Scientist: How does a helical minibinder grip a surface that mixes charged and greasy side chains on strands with small residues in loops? That is the problem posed by the PTS transporter subunit EIIB from Bacillota, or possibly one domain of it.

The target sequence is MNDKELAKKIYDLVGGSENIDSAMYCATRLKVMVRDKSKVKIKEIENLPKVKGSFFNAGQYQIILGTGLVDKVYDEFAPLLKGSSSSGEPTTKKF

The starting binder, 93 residues long, is SPKKEYEEAKKIILELLEIGEDIKKKGSLKSKMAFFEKVVQSDAIDVILKFNPTFRRKYVAVHDAYFDAKKKNDEAGLEKSVSDLLKIKKDLR

Computed backbone of the complex, before any changes:
């Protein structure tokens, strides 16, 4: 599964544009602010290849991808957002 | 300021790692895993990884080894990853 396919599956499994307010990433995690946590198909996301785990923090769904992958997945994830801001200063520098 | 942000994050992570030293001595595998994942899930780790490339390089290796071991249910690998996380504490000084 390439990075574009992985990003698309994550996008669909978190509920698509209707459930996503914004996204950002850090060095190891993709961070998705969701509207309705119950729409997030957590087990299916965690079963995706290269997904190491996931968790919620204060309504933000965070997917552990690790370095070297998260930025690539984010670059494919961000264009899928509709009417959502994918910007915000990244919390990490590209290394 | 970036220096103040880093020092605040360092304080938080060092406190977690000190708790982890105690858990390594006396804790179950489950408690060691909970400790490791508390570090992984901390917002402070993001700041450390942004500003400390030596720690980042070592942390990434330990982080990935942990989750590989978890996927394989490799208890020895999980124990080693917890120990390795504690060893890189020195790179925060």
């Amino acid at each position: 599964m390439n990075d574009k396919e992985l990003a698309k599956k994550i996008y669909d499994l978190v509920g698509g544009s209707e459930n996503i307010d914004s996204a950002m990433y850090c060095a190891t995690r993709l961070k998705v602010m969701v509207r309705d946590k119950s729409k997030v198909k957590i087990k299916e996301i965690e079963n995706l290849p290269k997904v190491k785990g996931s968790f919620f923090n204060a309504g933000q769904y965070q997917i552990i991808l690790g370095t070297g992958l998260v930025d690539k997945v984010y670059d494919e994830f961000a264009p899928l957002l509709k009417g959502s801001s994918s910007s915000g200063e990244p919390t990490t520098k590209k290394f | 300021s970036p220096k103040k942000e880093y020092e605040e994050a360092k304080k938080i992570i060092l406190e977690l790692l000190e708790i982890g030293e105690d858990i390594k001595k006396k804790g179950s595998l489950k408690s060691k895993m909970a400790f490791f994942e508390k570090v992984v899930q901390s917002d402070a780790i993001d700041v450390i990884l942004k500003f400390n490339p030596t720690f980042r390089r070592k942390y990434v290796a330990v982080h990935d080894a942990y989750f590989d071991a978890k996927k394989k249910n490799d208890e020895a690998g999980l124990e080693k990853s917890v120990s390795d996380l504690l060893k890189i504490k020195k790179d925060l000084r």

Colleague: All the structures and binding outcomes here come from computer prediction, not measurement. At the start, binder helix 2 meets target R29 and F55, helix 3 meets C26, A27, R29 and K31, and helix 4 reaches K52, I64, T67 and F95.

Scientist: The first round is K50R+V60Q. Binder K50 grazes target T91 and F95, while V60 rests against target T67. Would this improve on our starting design?

Colleague: No, it's a predicted setback. The variant has no reliable placement on the target. Glutamine may be too long beside T67, but either substitution could be responsible.

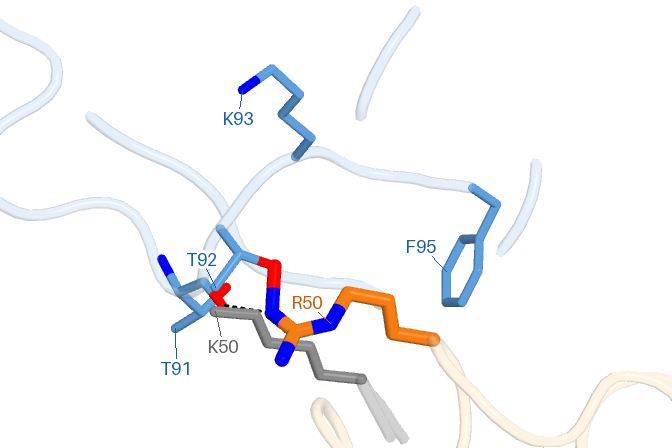
K50R near target T91, T92, K93 and F95, with the old side chain gray, the new one orange and target residues blue. Throughout, dashed lines are the polar contacts of just the one model drawn; a bond that most other predictions lack is treated as absent in the text.

Scientist: Take K50L+R56K, where both original binder residues touch target F95, K50 only lightly. How would that fare against the running best?

Colleague: Likely worse, with no dependable binding geometry. Lysine keeps the charge but lacks arginine's flat guanidinium group, which might suit an aromatic neighbor. The leucine could equally be the cause.

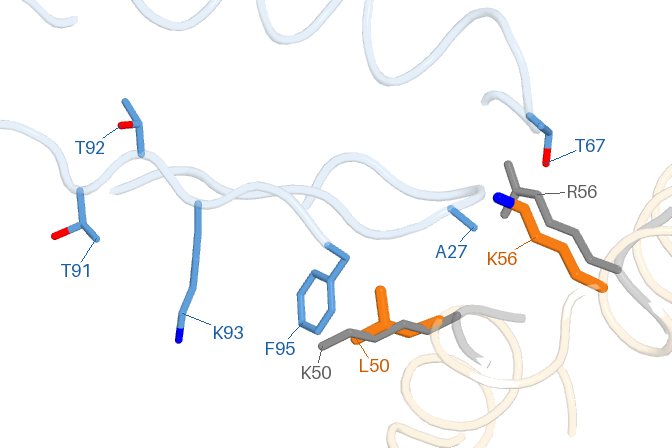
K50L+R56K with target A27, T67, T91, T92, K93 and F95.

Scientist: In Q41I+K50I, binder Q41 on helix 2 starts against target F55, and K50 has those same light contacts. Does this outperform the running best?

Colleague: No, it's predicted to underperform, and its position is uncertain. Making both side chains greasy and branched brings no evident benefit, though their effects can't be separated.

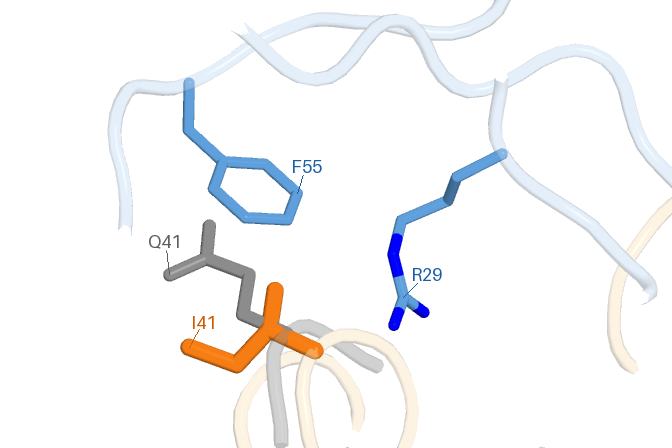
Q41I beside target R29 and F55.

Scientist: Consider D46E+F51L on helix 3. Binder D46 touches target C26 and forms salt bridges with R29 and K31; F51 has no consistent contact. Would swapping this in help?

Colleague: Yes, it's a predicted improvement and becomes the running best. E46 keeps the R29 salt bridge, gives up K31, and nestles against C26, A27 and R29. It hydrogen-bonds to the backbone of A27 and T28 and to the T28 side chain. The extra methylene probably lets the carboxylate reach that loop. L51 makes no lasting contact, so its share is unknown.

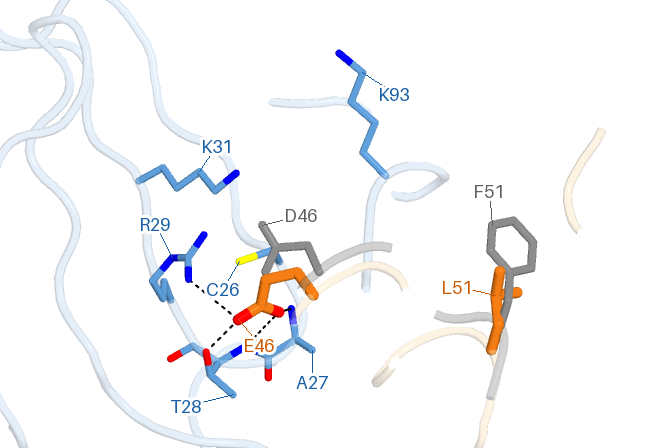
D46E+F51L with target C26, A27, T28, R29, K31 and K93.

Scientist: Binder D64, on helix 4, forms a salt bridge with target K52. Were the binder to carry D64Y, how would it fare?

Colleague: Likely far worse, with no trustworthy docked arrangement. Tyrosine removes the negative charge facing the lysine and adds a large ring, and either could explain the loss.

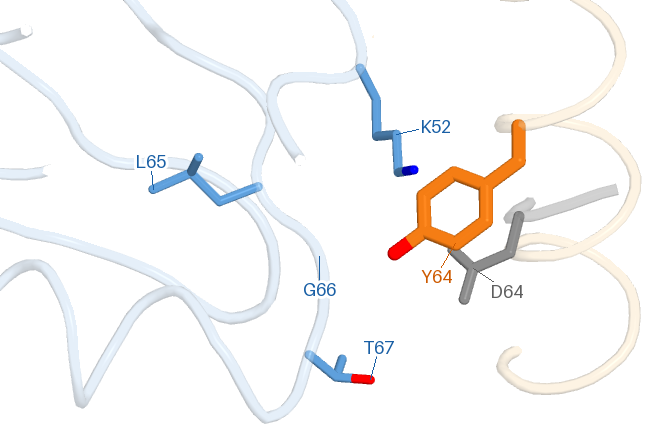
D64Y near target K52, L65, G66 and T67.

Scientist: E46L+D64E changes both the binder glutamate holding the target's C26 to R29 stretch and the aspartate paired with K52. Does it outperform the running best?

Colleague: No, it's predicted to underperform badly, and the complex is poorly defined. Leucine can't supply the glutamate's hydrogen bonds or salt bridge. That is my main suspect, although lengthening residue 64 may also cost something.

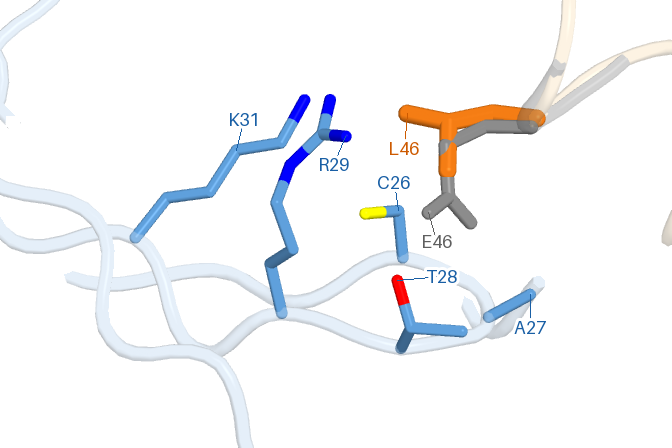
E46L laid onto the earlier design's pose, with target C26, A27, T28, R29 and K31.

Scientist: In the running best, binder K50 lies against target F95. Would K50Q alone be an improvement?

Colleague: No, the prediction is a lateral change, so K50 stays. Glutamine touches F95 too, suggesting that the positive charge is dispensable here. The earlier substitutions at 50 all had partners, so they don't establish what else fits.

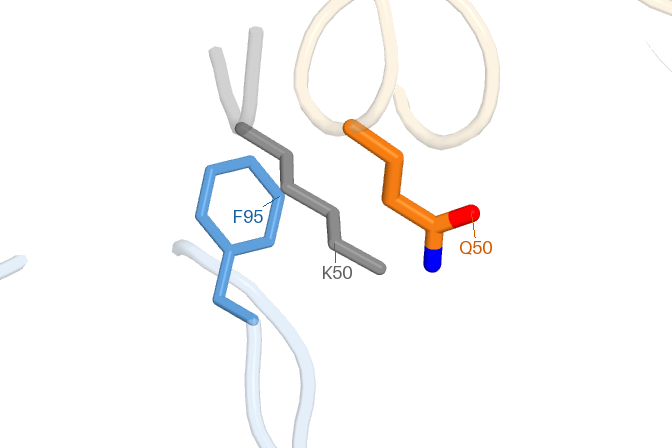
K50Q beside target F95.

Scientist: What about V60T+V82A? Binder V60 sits against target T67, while V82, on helix 5, has no regular target contact. How would that compare?

Colleague: Likely far better, and both are carried forward. T60 hydrogen-bonds to T67. Threonine has nearly valine's shape but replaces a methyl with a hydroxyl, plausibly gaining a polar partner without needing more room. A82 still makes no consistent contact, though an indirect contribution remains possible.

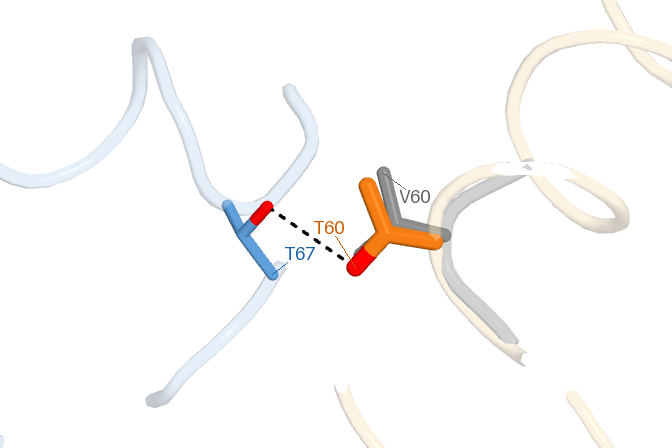
V60T beside target T67.

Scientist: E46G+F67N alters the binder's loop-contacting glutamate and its F67, which leans on target K52 and I64. Does this beat the running best?

Colleague: No, it's expected to fall far short, with no clear placement. Glycine removes the carboxylate and can loosen a helix, while asparagine offers little nonpolar surface. Both could hurt.

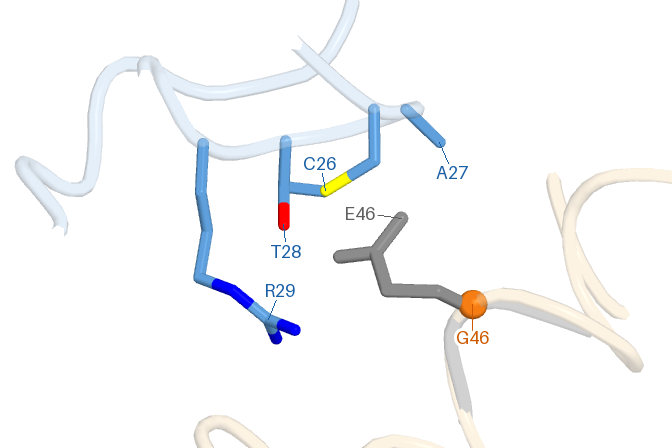
E46G laid onto the earlier design's pose, with target C26, A27, T28 and R29.

Scientist: In D43N+K71N, binder D43 starts in a salt bridge with target R29, and K71 has no persistent contact. Would the swap improve matters?

Colleague: No, it's a large predicted setback. Neither asparagine holds a contact with the target. Since asparagine is about aspartate's size, the missing charge beside R29 is the natural explanation, though K71N isn't ruled out.

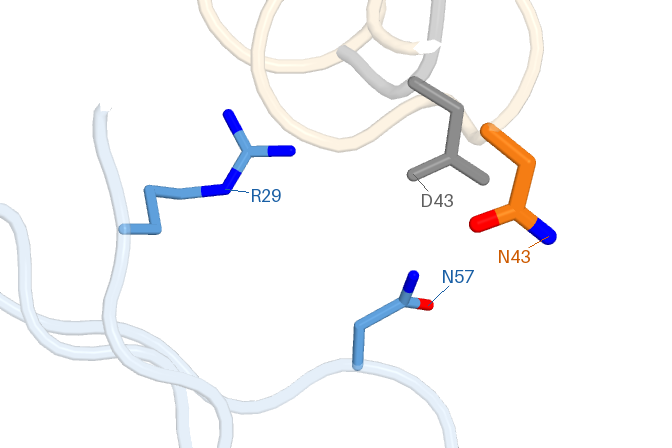
D43N near target R29 and N57.

Scientist: Binder S42, in the loop before helix 3, makes a backbone hydrogen bond to target R29, and E46 holds R29 and the neighboring loop. How would S42W+E46G fare?

Colleague: Likely far worse, with no credible binding arrangement. Tryptophan might crowd the turn, but losing the glutamate could be enough, so this says little about position 42.

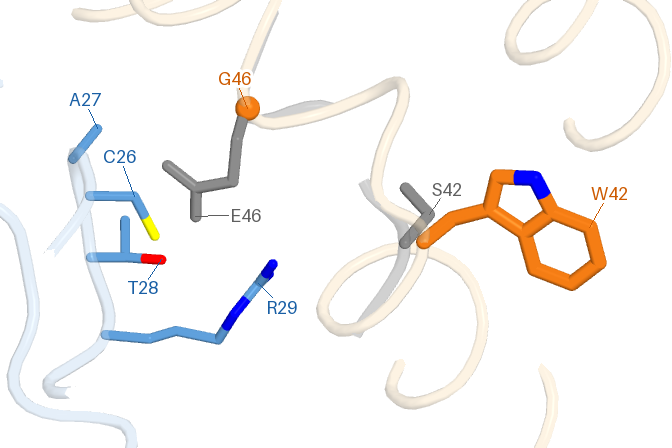
S42W+E46G laid onto the earlier design's pose, with target C26, A27, T28 and R29.

Scientist: Q41R+E46K puts positive charges where the binder touches target F55 and pairs with R29. Does it outperform the running best?

Colleague: No, it's predicted to underperform heavily, and its docking is unresolved. Lysine at 46 would probably repel R29, and it cannot accept the loop's hydrogen bonds. The arginine's own effect is hidden.

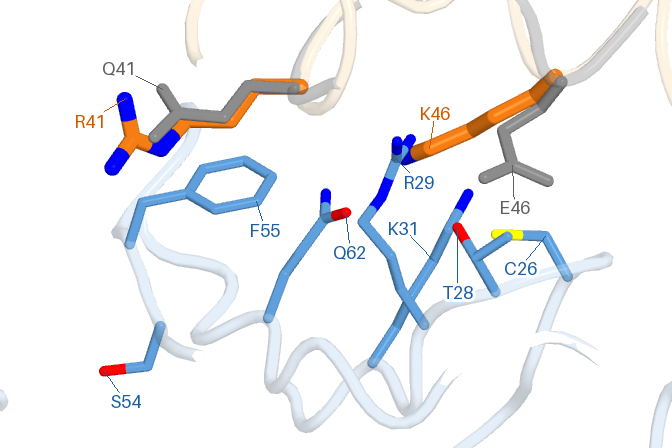
Q41R+E46K laid onto the earlier design's pose, with target C26, T28, R29, K31, S54, F55 and Q62.

Scientist: Binder H63, on helix 4, touches target K52. Would swapping the running best for H63F be a gain?

Colleague: Yes, a predicted improvement, and it is kept. F63 lies against K52, I64 and G66, while binder F67 gives up its contact with I64. The larger, less polar ring probably covers this patch better, since lysine has a hydrocarbon stem and glycine leaves room to approach. This gain belongs to a single substitution.

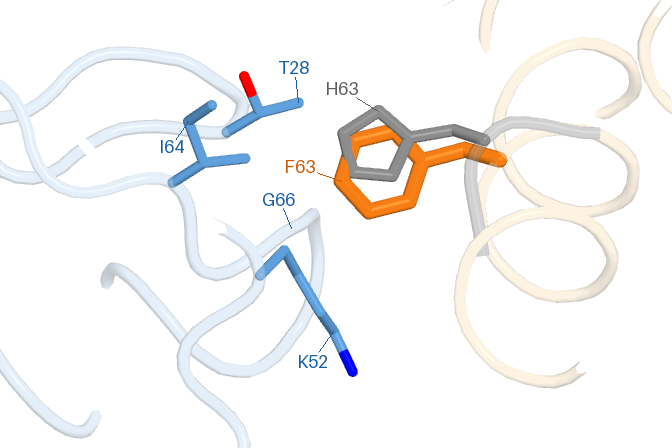
H63F with target T28, K52, I64 and G66.

Scientist: I45V+E46D shortens adjacent binder side chains. I45 just brushes target R29, and E46 bonds to A27, T28 and R29. How would that fare?

Colleague: Likely far worse. V45 loses contact, and D46 keeps C26 and the R29 salt bridge but not the loop hydrogen bonds. Elsewhere, binder D43 gains a salt bridge with K31 and F63 touches T28, but the hydrogen bonds from S42 to R29 and T60 to T67 disappear. The whole binder may be sitting differently.

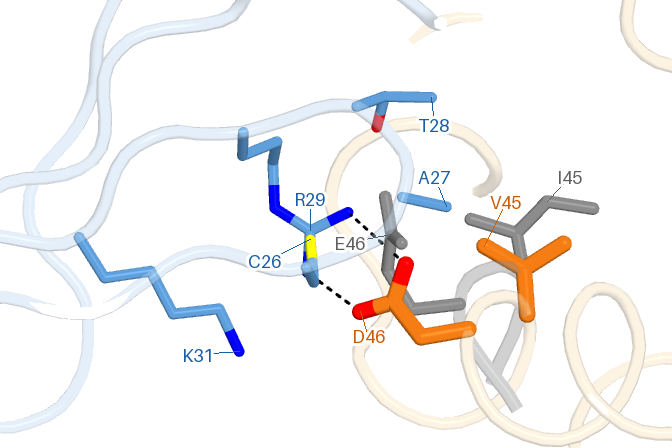
I45V+E46D with target C26, A27, T28, R29 and K31.

Scientist: Consider E46Y+L49M. Binder L49 rests on target A27, by the loop that E46 hydrogen-bonds to. Does this outperform the running best?

Colleague: No, it's expected to do much worse, without a well-defined complex. Tyrosine is bulky and uncharged, so it seems a poor stand-in for the carboxylate. Methionine can't be judged separately.

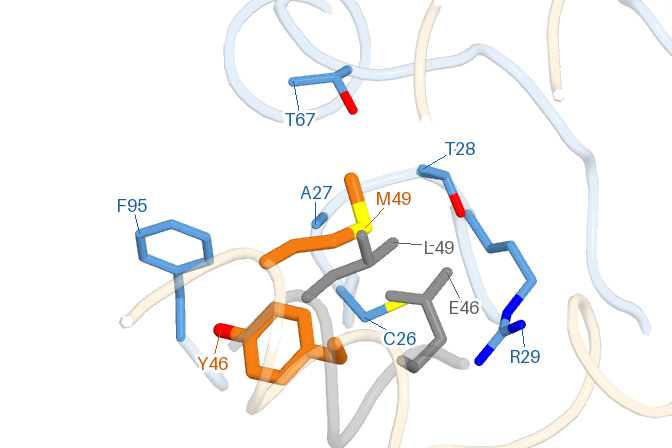
E46Y+L49M laid out with target C26, A27, T28, R29, T67 and F95.

Scientist: Would E46D by itself be an improvement, given binder E46's contacts from target C26 through R29?

Colleague: No, it's a predicted setback. D46 touches C26 and pairs with R29 and K31, and binder F63 picks up T28, but the hydrogen bonds to A27 and T28 vanish. With charge unchanged, reach appears to be what matters. The drop is smaller than with I45V included, suggesting that the valine carries its own cost.

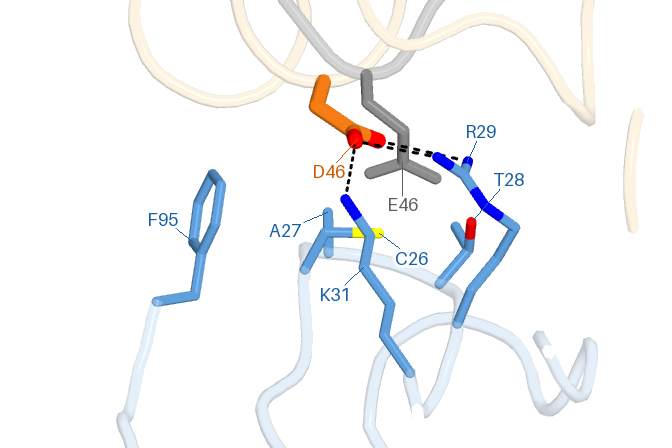
E46D with target C26, A27, T28, R29, K31 and F95.

Scientist: Binder Q41 touches target F55, and T60 hydrogen-bonds to target T67. Were the binder to carry Q41F+T60L, how would it fare?

Colleague: Likely far worse. F41 reaches both F55 and I64, while L60 touches T67 without a hydrogen bond. That lost bond may outweigh the added nonpolar contact, although the phenylalanine could itself be unfavorable.

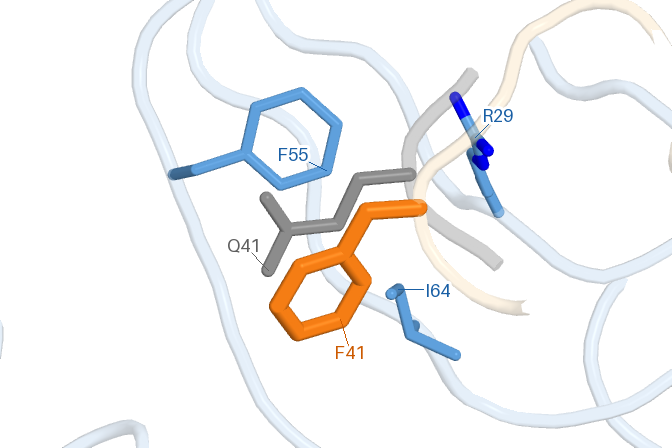
Q41F with target R29, F55 and I64.

Scientist: Which design comes out best overall?

Colleague: The one carrying D46E+F51L+V60T+H63F+V82A. It is predicted to bind far better than the start, with a confidently modelled interface.

Its sequence is SPKKEYEEAKKIILELLEIGEDIKKKGSLKSKMAFFEKVVQSDAIEVILKLNPTFRRKYTAVFDAYFDAKKKNDEAGLEKSASDLLKIKKDLR

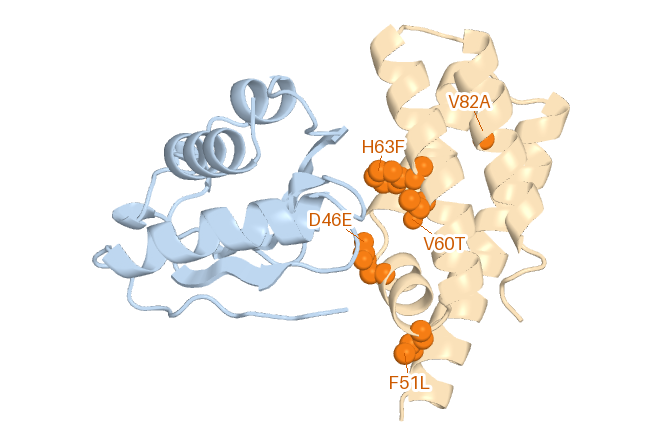
The final complex, with the target pale blue, the binder pale orange and side chains that differ from the start as orange spheres.

Scientist: So what does this target want from a binder?

Colleague: The predictions favor a glutamate at binder position 46, long enough to hydrogen-bond to target A27 and T28 while pairing with R29. Binder D43 and backbone hydrogen bonds from V40 and S42 also hold that arginine. On helix 4, they favor a phenylalanine at 63 over target K52, I64 and G66, and probably a small hydroxyl-bearing side chain at 60 facing T67. Binder Q41 on F55, L49 on A27 and F67 on K52 complete the interface, though none is tested alone.

They disfavor shortening E46 or putting tyrosine at binder position 64. On the weaker evidence of paired substitutions, they also argue against removing or reversing the charge at 46, neutralizing D43, trimming I45 and placing longer side chains at 60.